Biochemist: An arginine reaches out from a target loop beside a row of strands, within range of both binder helices. The target is Receptor-like protein 16 from Brassicaceae: MKSINNLDISHNSFGGKLPRSFVEGCYSLSILKLSHNKLSGEVFPESTNFTRVSQLSMDNNQFTGTIGQGLRRLRSLYMLDVSYNNLTGVIPSWLGINQFLGALQLSNNMLEGEIPTSLFNIFSLRLLDLSANRLSGGLPRELSFRTPVVLYLQDNNLSGPIPDTLLSVDLYTVIVLSH

The starting minibinder has 75 residues: MSKKKKVIKDPPEDYEPKNEEDKVLLEAWKDMGKDLKEKFPDITDEELKEHKKKFFNIILRKSYGPEYDYEDDEQ

Predicted structure:
Amino acid sequence: MKSINNLDISHNSFGGKLPRSFVEGCYSLSILKLSHNKLSGEVFPESTNFTRVSQLSMDNNQFTGTIGQGLRRLRSLYMLDVSYNNLTGVIPSWLGINQFLGALQLSNNMLEGEIPTSLFNIFSLRLLDLSANRLSGGLPRELSFRTPVVLYLQDNNLSGPIPDTLLSVDLYTVIVLSH
Amino acid sequence: MSKKKKVIKDPPEDYEPKNEEDKVLLEAWKDMGKDLKEKFPDITDEELKEHKKKFFNIILRKSYGPEYDYEDDEQ
Repeated sequence: MKSINNLDISHNSFGGKLPRSFVEGCYSLSILKLSHNKLSGEVFPESTNFTRVSQLSMDNNQFTGTIGQGLRRLRSLYMLDVSYNNLTGVIPSWLGINQFLGALQLSNNMLEGEIPTSLFNIFSLRLLDLSANRLSGGLPRELSFRTPVVLYLQDNNLSGPIPDTLLSVDLYTVIVLSH
Repeated sequence: MSKKKKVIKDPPEDYEPKNEEDKVLLEAWKDMGKDLKEKFPDITDEELKEHKKKFFNIILRKSYGPEYDYEDDEQ
């Protein structure tokens, strides 16, 4: 495991929690695909050691709990997909510190609270999919993305006015608020 | 139900965006090579291809449905 750079075990019936030895010991991975399994438990415990991972797909599983603090250690992360799980709690505001994050997919979970404004200021972001959650509160007044970018915000509990400045983004920005 | 992959050759030539959202995603897809090379100067061609493949599959699934995947038929 320590010498493996790319691992794809997606589209299987693996269940249970990711082994601690895997989460702590597979530090050389750059691409990790776990999509479409029956994996469970919490994501990104503090001991997570995927420091070189740039593409992480954990979508379409049975992961639960909140997004763990171990995600902060994934400093090389460019694409993260944890959509279609049973995640709860809030989206951590420190995700916006990663200015090189290119795609963030958290859709189809039970995430709640307000969208951290920092997510709308990630310089390299091309895709932000927060759709189909329980997110609340209003939209930020301004965006700081580089274009082209698409934001999926539909199927949440968002409220308040749509700020004029949010709708004045350039022609290479799309914000989806409905189906 | 069996899943059948639809083979799409190089996306700029073989893909027709259906709406403005798809056009913007396609432009983002075209820019990813520079993003990835800048962040990961030593990225291999295989790793670059895998990142772009993942992103384009997002486009395909939003445009055509979850049964569609991009396959690079140049091996």

Structural biologist: All structures and binding effects here are inferred by computation, not observed. Each variant is compared with the parent sequence, the best design so far.

Biochemist: Take L36V+I58L. In helix 1, L36 rests against target Y78; in helix 2, I58 meets target Q105 and L127. True or false: predicted binding weakens.

Structural biologist: True, by a lot, and no reliable binding position emerges. Both edits remain hydrophobic, so shape may matter, but their effects can't be separated.

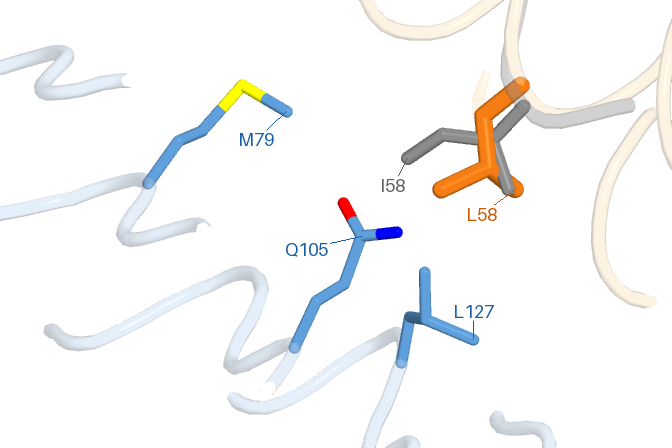
I58L overlaid on the parent pose near target M79, Q105 and L127, with the old side chain gray, the new one orange and target residues blue. The close-ups each come from a single predicted structure, whose polar contacts are dashed; the text goes by what most predictions agree on, which may be fewer bonds.

Biochemist: Would E67D, at a loop residue without steady target contact, help or hurt?

Structural biologist: Hurt, in the prediction. The binder's placement becomes uncertain, which the contacts don't explain.

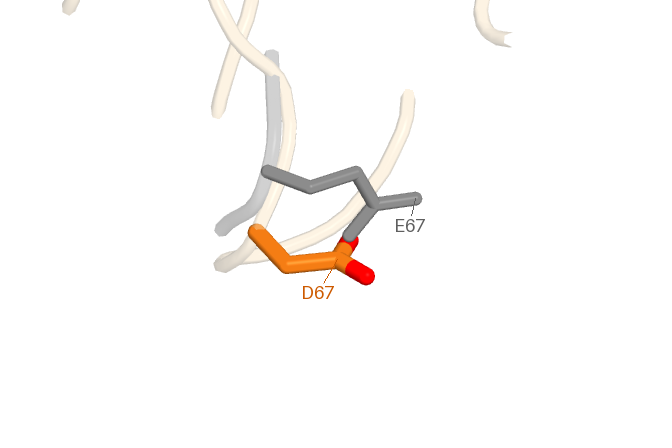
E67D overlaid on the parent pose.

Biochemist: In helix 1, L25 touches target L127 and V150, M32 target Y78, and K39 target S76 and F100. Say whether L25I+M32I+K39N raises predicted binding.

Structural biologist: It does, and this becomes the parent sequence. I25 only grazes the target, I32 keeps target Y78, and N39 retains target F100 while hydrogen-bonding to target S124. That bond may contribute, though no edit is isolated.

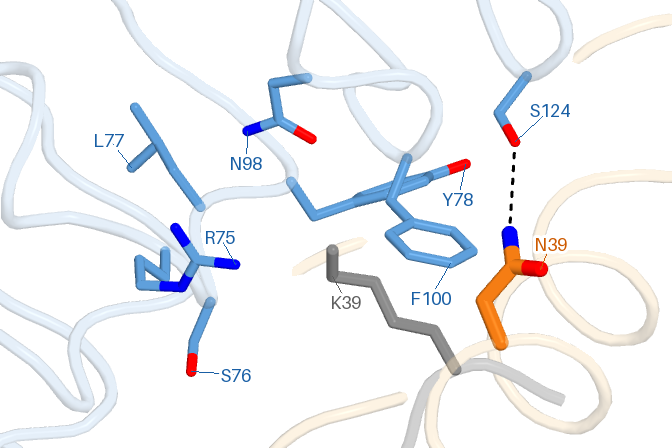
K39N near target S76, Y78, F100 and S124.

Biochemist: In helix 1, E20 brushes target V174, and A28 sits against target R126 and P148. Is E20V+A28Q going to bind worse?

Structural biologist: Yes, far worse by prediction, with no dependable pose. Glutamine may be too large for alanine's space, although E20V could share the blame.

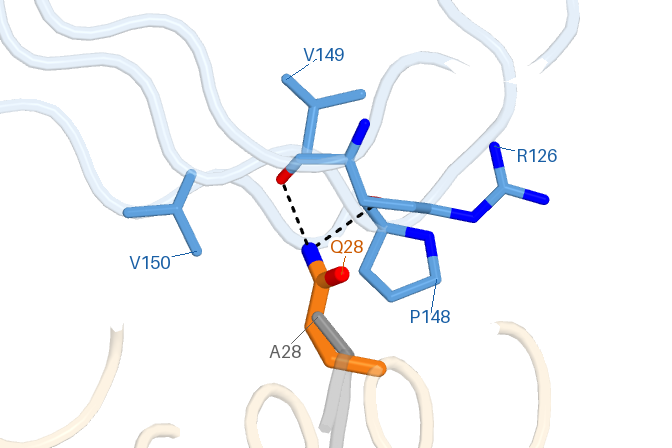
A28Q near target R126, P148 and V150.

Biochemist: Consider E27R+I32K+D69L. Helix 1's E27 and I32 touch target P148 and Y78 respectively; loop residue D69 hydrogen-bonds to target H11. True or false: modelled binding weakens.

Structural biologist: True, greatly, and the docking is uncertain. Added positive charge on the helix facing target R126 is one plausible cause, and losing the loop's bond is another.

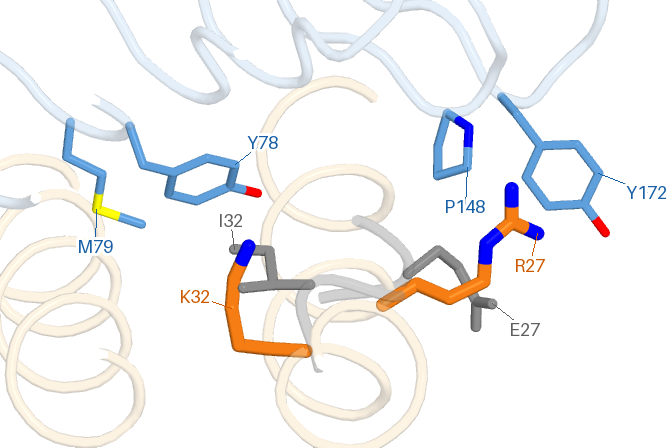
I32K and E27R overlaid on the parent pose near target Y78, M79, P148 and Y172.

Biochemist: Helix 2's H51 hydrogen-bonds to target S54 and Q55 and touches target Y78 and M79. Loop residue E67 makes a backbone hydrogen bond with target H36. Would H51L+E67N help or hurt?

Structural biologist: It is predicted to hurt badly, leaving no settled pose. Leucine's side chain can't form histidine's hydrogen bonds, which may be the problem, but E67N comes with it.

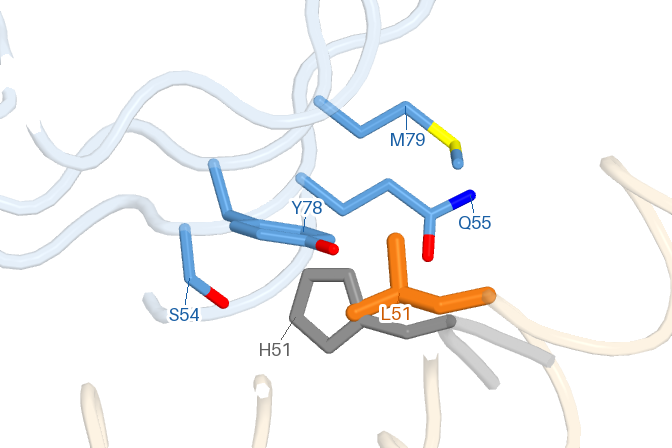
H51L near target S54, Q55, Y78 and M79.

Biochemist: Loop residue K3 has no steady partner, L36 touches target Y78, and helix 2's R61 forms salt bridges with target D59 and D81. Does K3N+L36I+R61N raise binding?

Structural biologist: It doesn't; predicted binding falls steeply. The binder shifts, I36 meets target F100 and F123, and neither asparagine holds a contact. The lost salt bridges or isoleucine's different branching could be responsible.

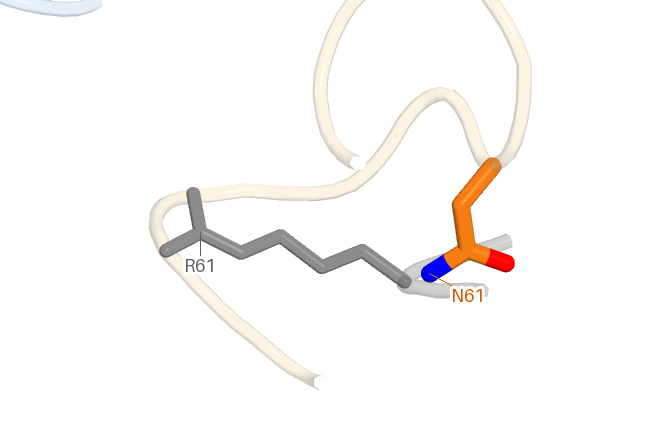
R61N, with the parent binder overlaid on the variant's pose.

Biochemist: H51 bonds to target S54 and Q55. Loop residue P66 touches target Y84 and makes backbone hydrogen bonds with target H36 and N60. Is H51F+P66E expected to bind worse?

Structural biologist: Yes, much worse. F51 occupies histidine's place without its hydrogen bonds, and E66 has no stable contact. A ring alone may not satisfy that polar patch, though this pair doesn't isolate the cause.

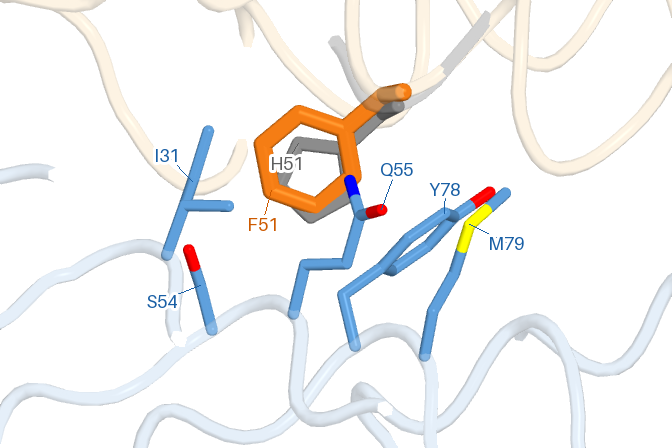
H51F near target I31, S54, Q55 and Y78.

Biochemist: K3Q changes that unpartnered loop lysine alone. True or false: it binds less tightly.

Structural biologist: False; predicted binding is roughly equal, and the parent sequence stays. Q3 only skims target H11 and H36, suggesting a peripheral position.

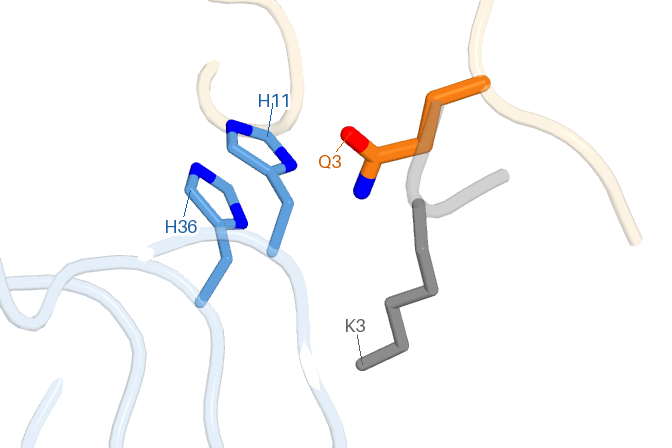
K3Q near target H11 and H36, with the parent binder overlaid on the variant's pose.

Biochemist: I25 grazes target V150 and Y152, while P66 contacts target H36, N60 and Y84. Would I25L+P66E help or hurt?

Structural biologist: Help, by prediction, and both edits are carried forward. The restored L25 nestles against target L127 and V150, and binder V24 regains target P148 and V150. E66 hardly reaches target Y84. Leucine plausibly fits this hydrophobic patch better, though the credit can't be divided. P66E's presence here also makes H51F the likelier culprit earlier.

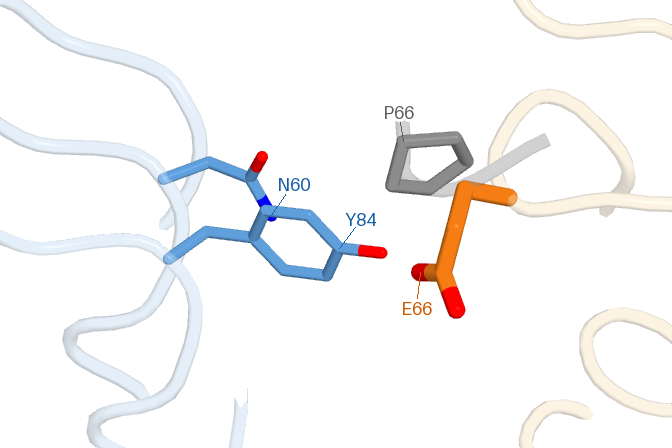
P66E near target N60 and Y84.

Biochemist: Helix 1's E21 lies across target V150, Y152 and V174, N39 contacts target F100 and S124, and helix 2's E46 brushes target N6. Say whether E21D+N39I+E46Q raises binding.

Structural biologist: It doesn't; computed binding drops sharply, without a reliable pose. Aspartate has less reach and isoleucine can't reproduce asparagine's hydrogen bond; either might matter.

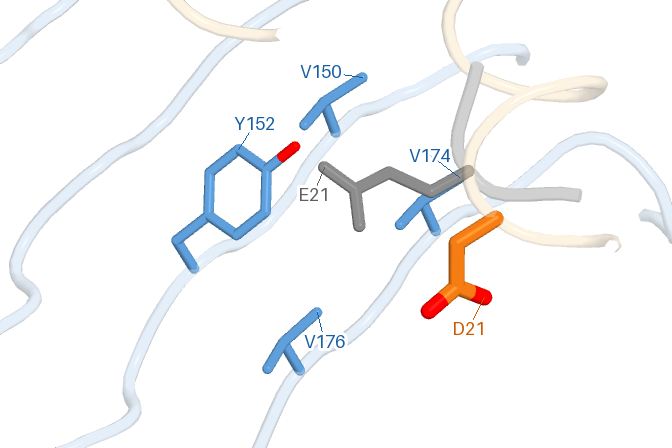
E21D near target V150, Y152, V174 and V176.

Biochemist: D35, in helix 1, forms salt bridges with target R126 and R146. Is D35W going to bind worse?

Structural biologist: Yes, the prediction is far worse, with no convincing placement. A bulky, neutral ring replaces a carboxylate paired with two arginines, so lost attraction is a likely reason, perhaps with crowding.

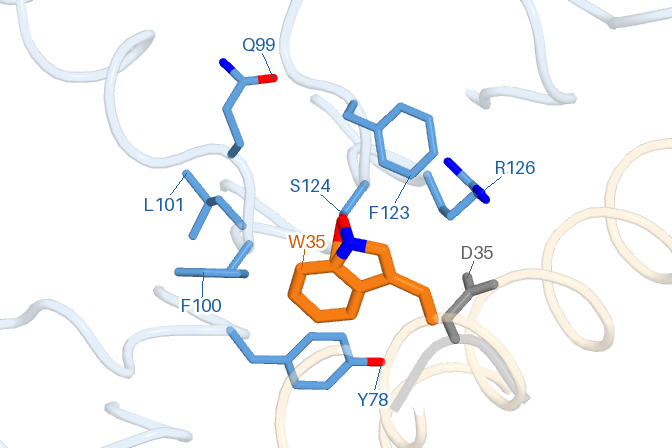
D35W near target Y78, F100 and R126.

Biochemist: H51 still bonds to target S54 and Q55 and leans on target Y78. True or false: H51D weakens predicted binding.

Structural biologist: True, severely, and the pose is unresolved. This edit isolates the position. Taken with the leucine and phenylalanine variants, it suggests that the site needs both histidine's ring and its hydrogen bonding.

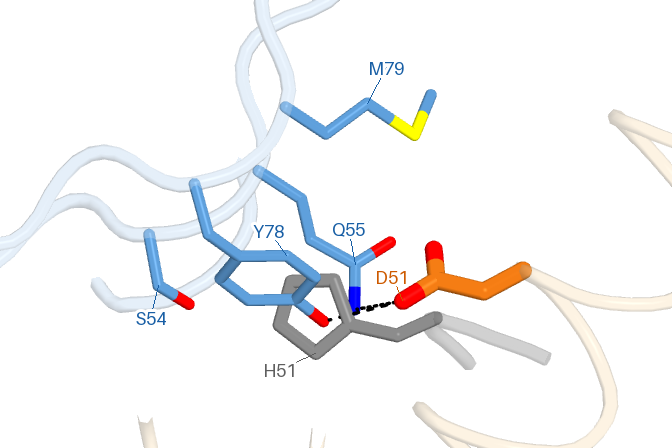
H51D near target S54, Q55, Y78 and M79.

Biochemist: E21 covers target V150, Y152 and V174, and A28 meets target R126 and P148. Helix 2's K62 pairs with target D129 and touches target Y152. Would E21D+A28S+K62F help or hurt?

Structural biologist: Hurt greatly, as modelled, and the binder shifts. D21 hydrogen-bonds to target Y152 but loses both valines. S28 bonds to target R126 and the backbone of target P148, while F62 lies against target L127 and Y152 without a salt bridge. The new hydrogen bonds apparently don't repay the losses.

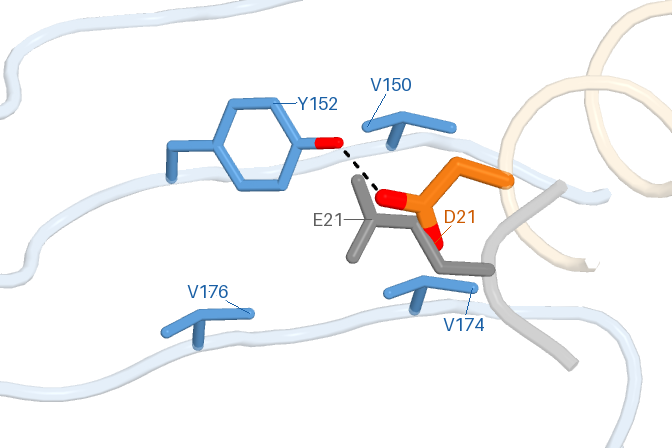
E21D beside target V150, Y152, V174 and V176.

Biochemist: Binder K54, in helix 2, touches target Q55 and M79, hydrogen-bonds to target S57 and pairs with target D81. Does K54Q raise binding?

Structural biologist: It doesn't; predicted binding is flat, so lysine stays. Q54 keeps the packing but loses both polar links, suggesting that they bring little net benefit.

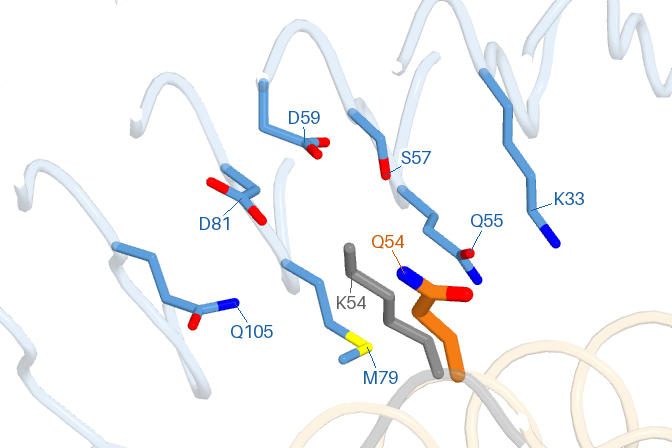
K54Q near target Q55, S57, M79 and D81.

Biochemist: K3 lacks a steady partner, A28 abuts target R126 and P148, and I32 lightly contacts target Y78, M79 and R126. Is K3Q+A28E+I32K expected to bind worse?

Structural biologist: Yes, far worse, with no trustworthy pose. K3Q alone makes little difference, so suspicion falls on crowding at binder position 28, lysine near target R126, or both.

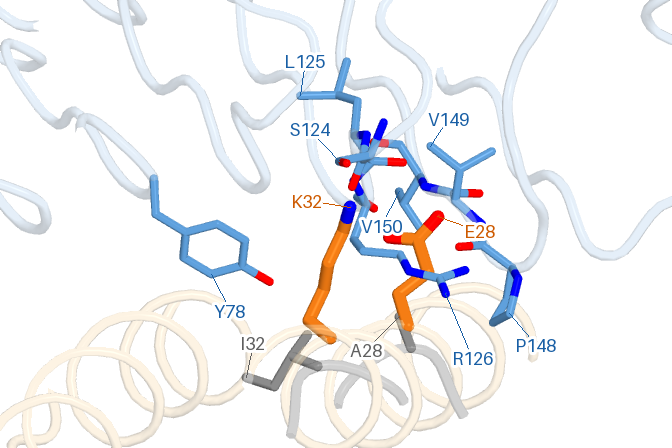
A28E and I32K overlaid on the parent pose near target Y78, R126 and P148.

Biochemist: K54E reverses the charge of the lysine linked to target S57 and D81. True or false: it binds less tightly.

Structural biologist: False; it is predicted to bind more tightly, and the edit is kept. E54 still touches target Q55 and M79 and forms a salt bridge with target K33, which binder E50 gives up. Since neutral glutamine brings no gain, the new pairing probably matters more than simply removing lysine.

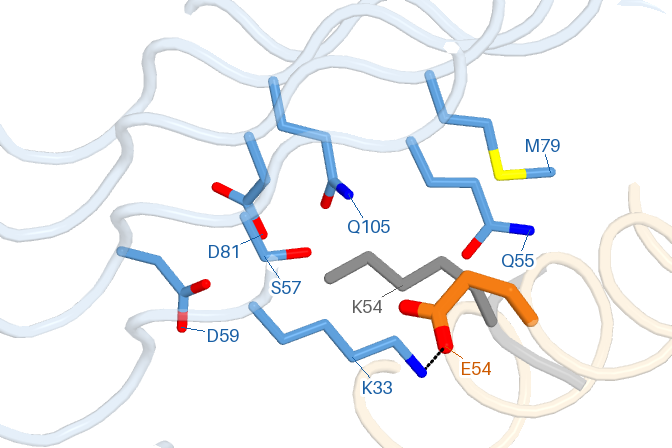
K54E near target K33, Q55, M79 and D81.

Biochemist: Which design comes out best overall?

Structural biologist: That one, carrying M32I+K39N+K54E+P66E and predicted to bind far better than the start: MSKKKKVIKDPPEDYEPKNEEDKVLLEAWKDIGKDLKENFPDITDEELKEHKKEFFNIILRKSYGEEYDYEDDEQ

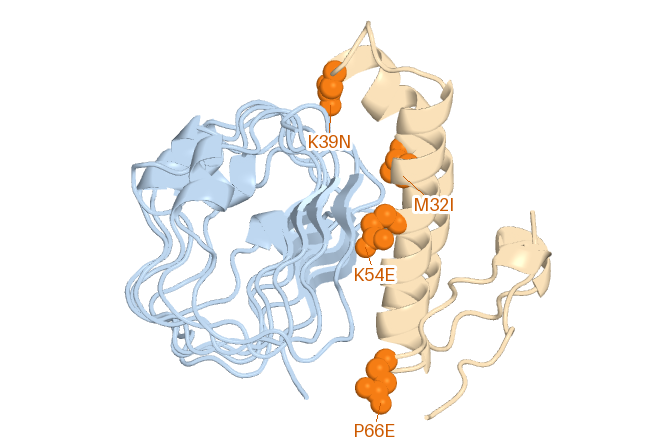
The final complex, with the target pale blue, the binder pale orange and side chains that differ from the start as orange spheres.

Biochemist: What does this target want from a binder?

Structural biologist: Along helix 1, the predictions favor E21's long side chain, V24 and L25 covering the hydrophobic patch around target V150, with a small alanine at 28 against target R126 and P148. Acidic D31, D35 and E38 meet the target's R126 and R146 pair. L36 and F40 cover target Y78, while N39 hydrogen-bonds to target S124.

Along helix 2, they favor histidine at 51 for target S54, Q55 and Y78, glutamate at 54 for target K33, hydrophobic F55 against target M79 and R126, and lysine at 62 for target D129. Single edits support the choices at binder positions 35, 51 and 54; the rest depend on combined edits or contacts alone.

The predictions argue against replacing H51 or putting neutral bulk at 35 and, less certainly, against enlarging A28, shortening E21, placing lysine at 32 or removing the positive charges at 61 and 62. They also favor caution with conservative edits, since even these can unsettle the modelled complex.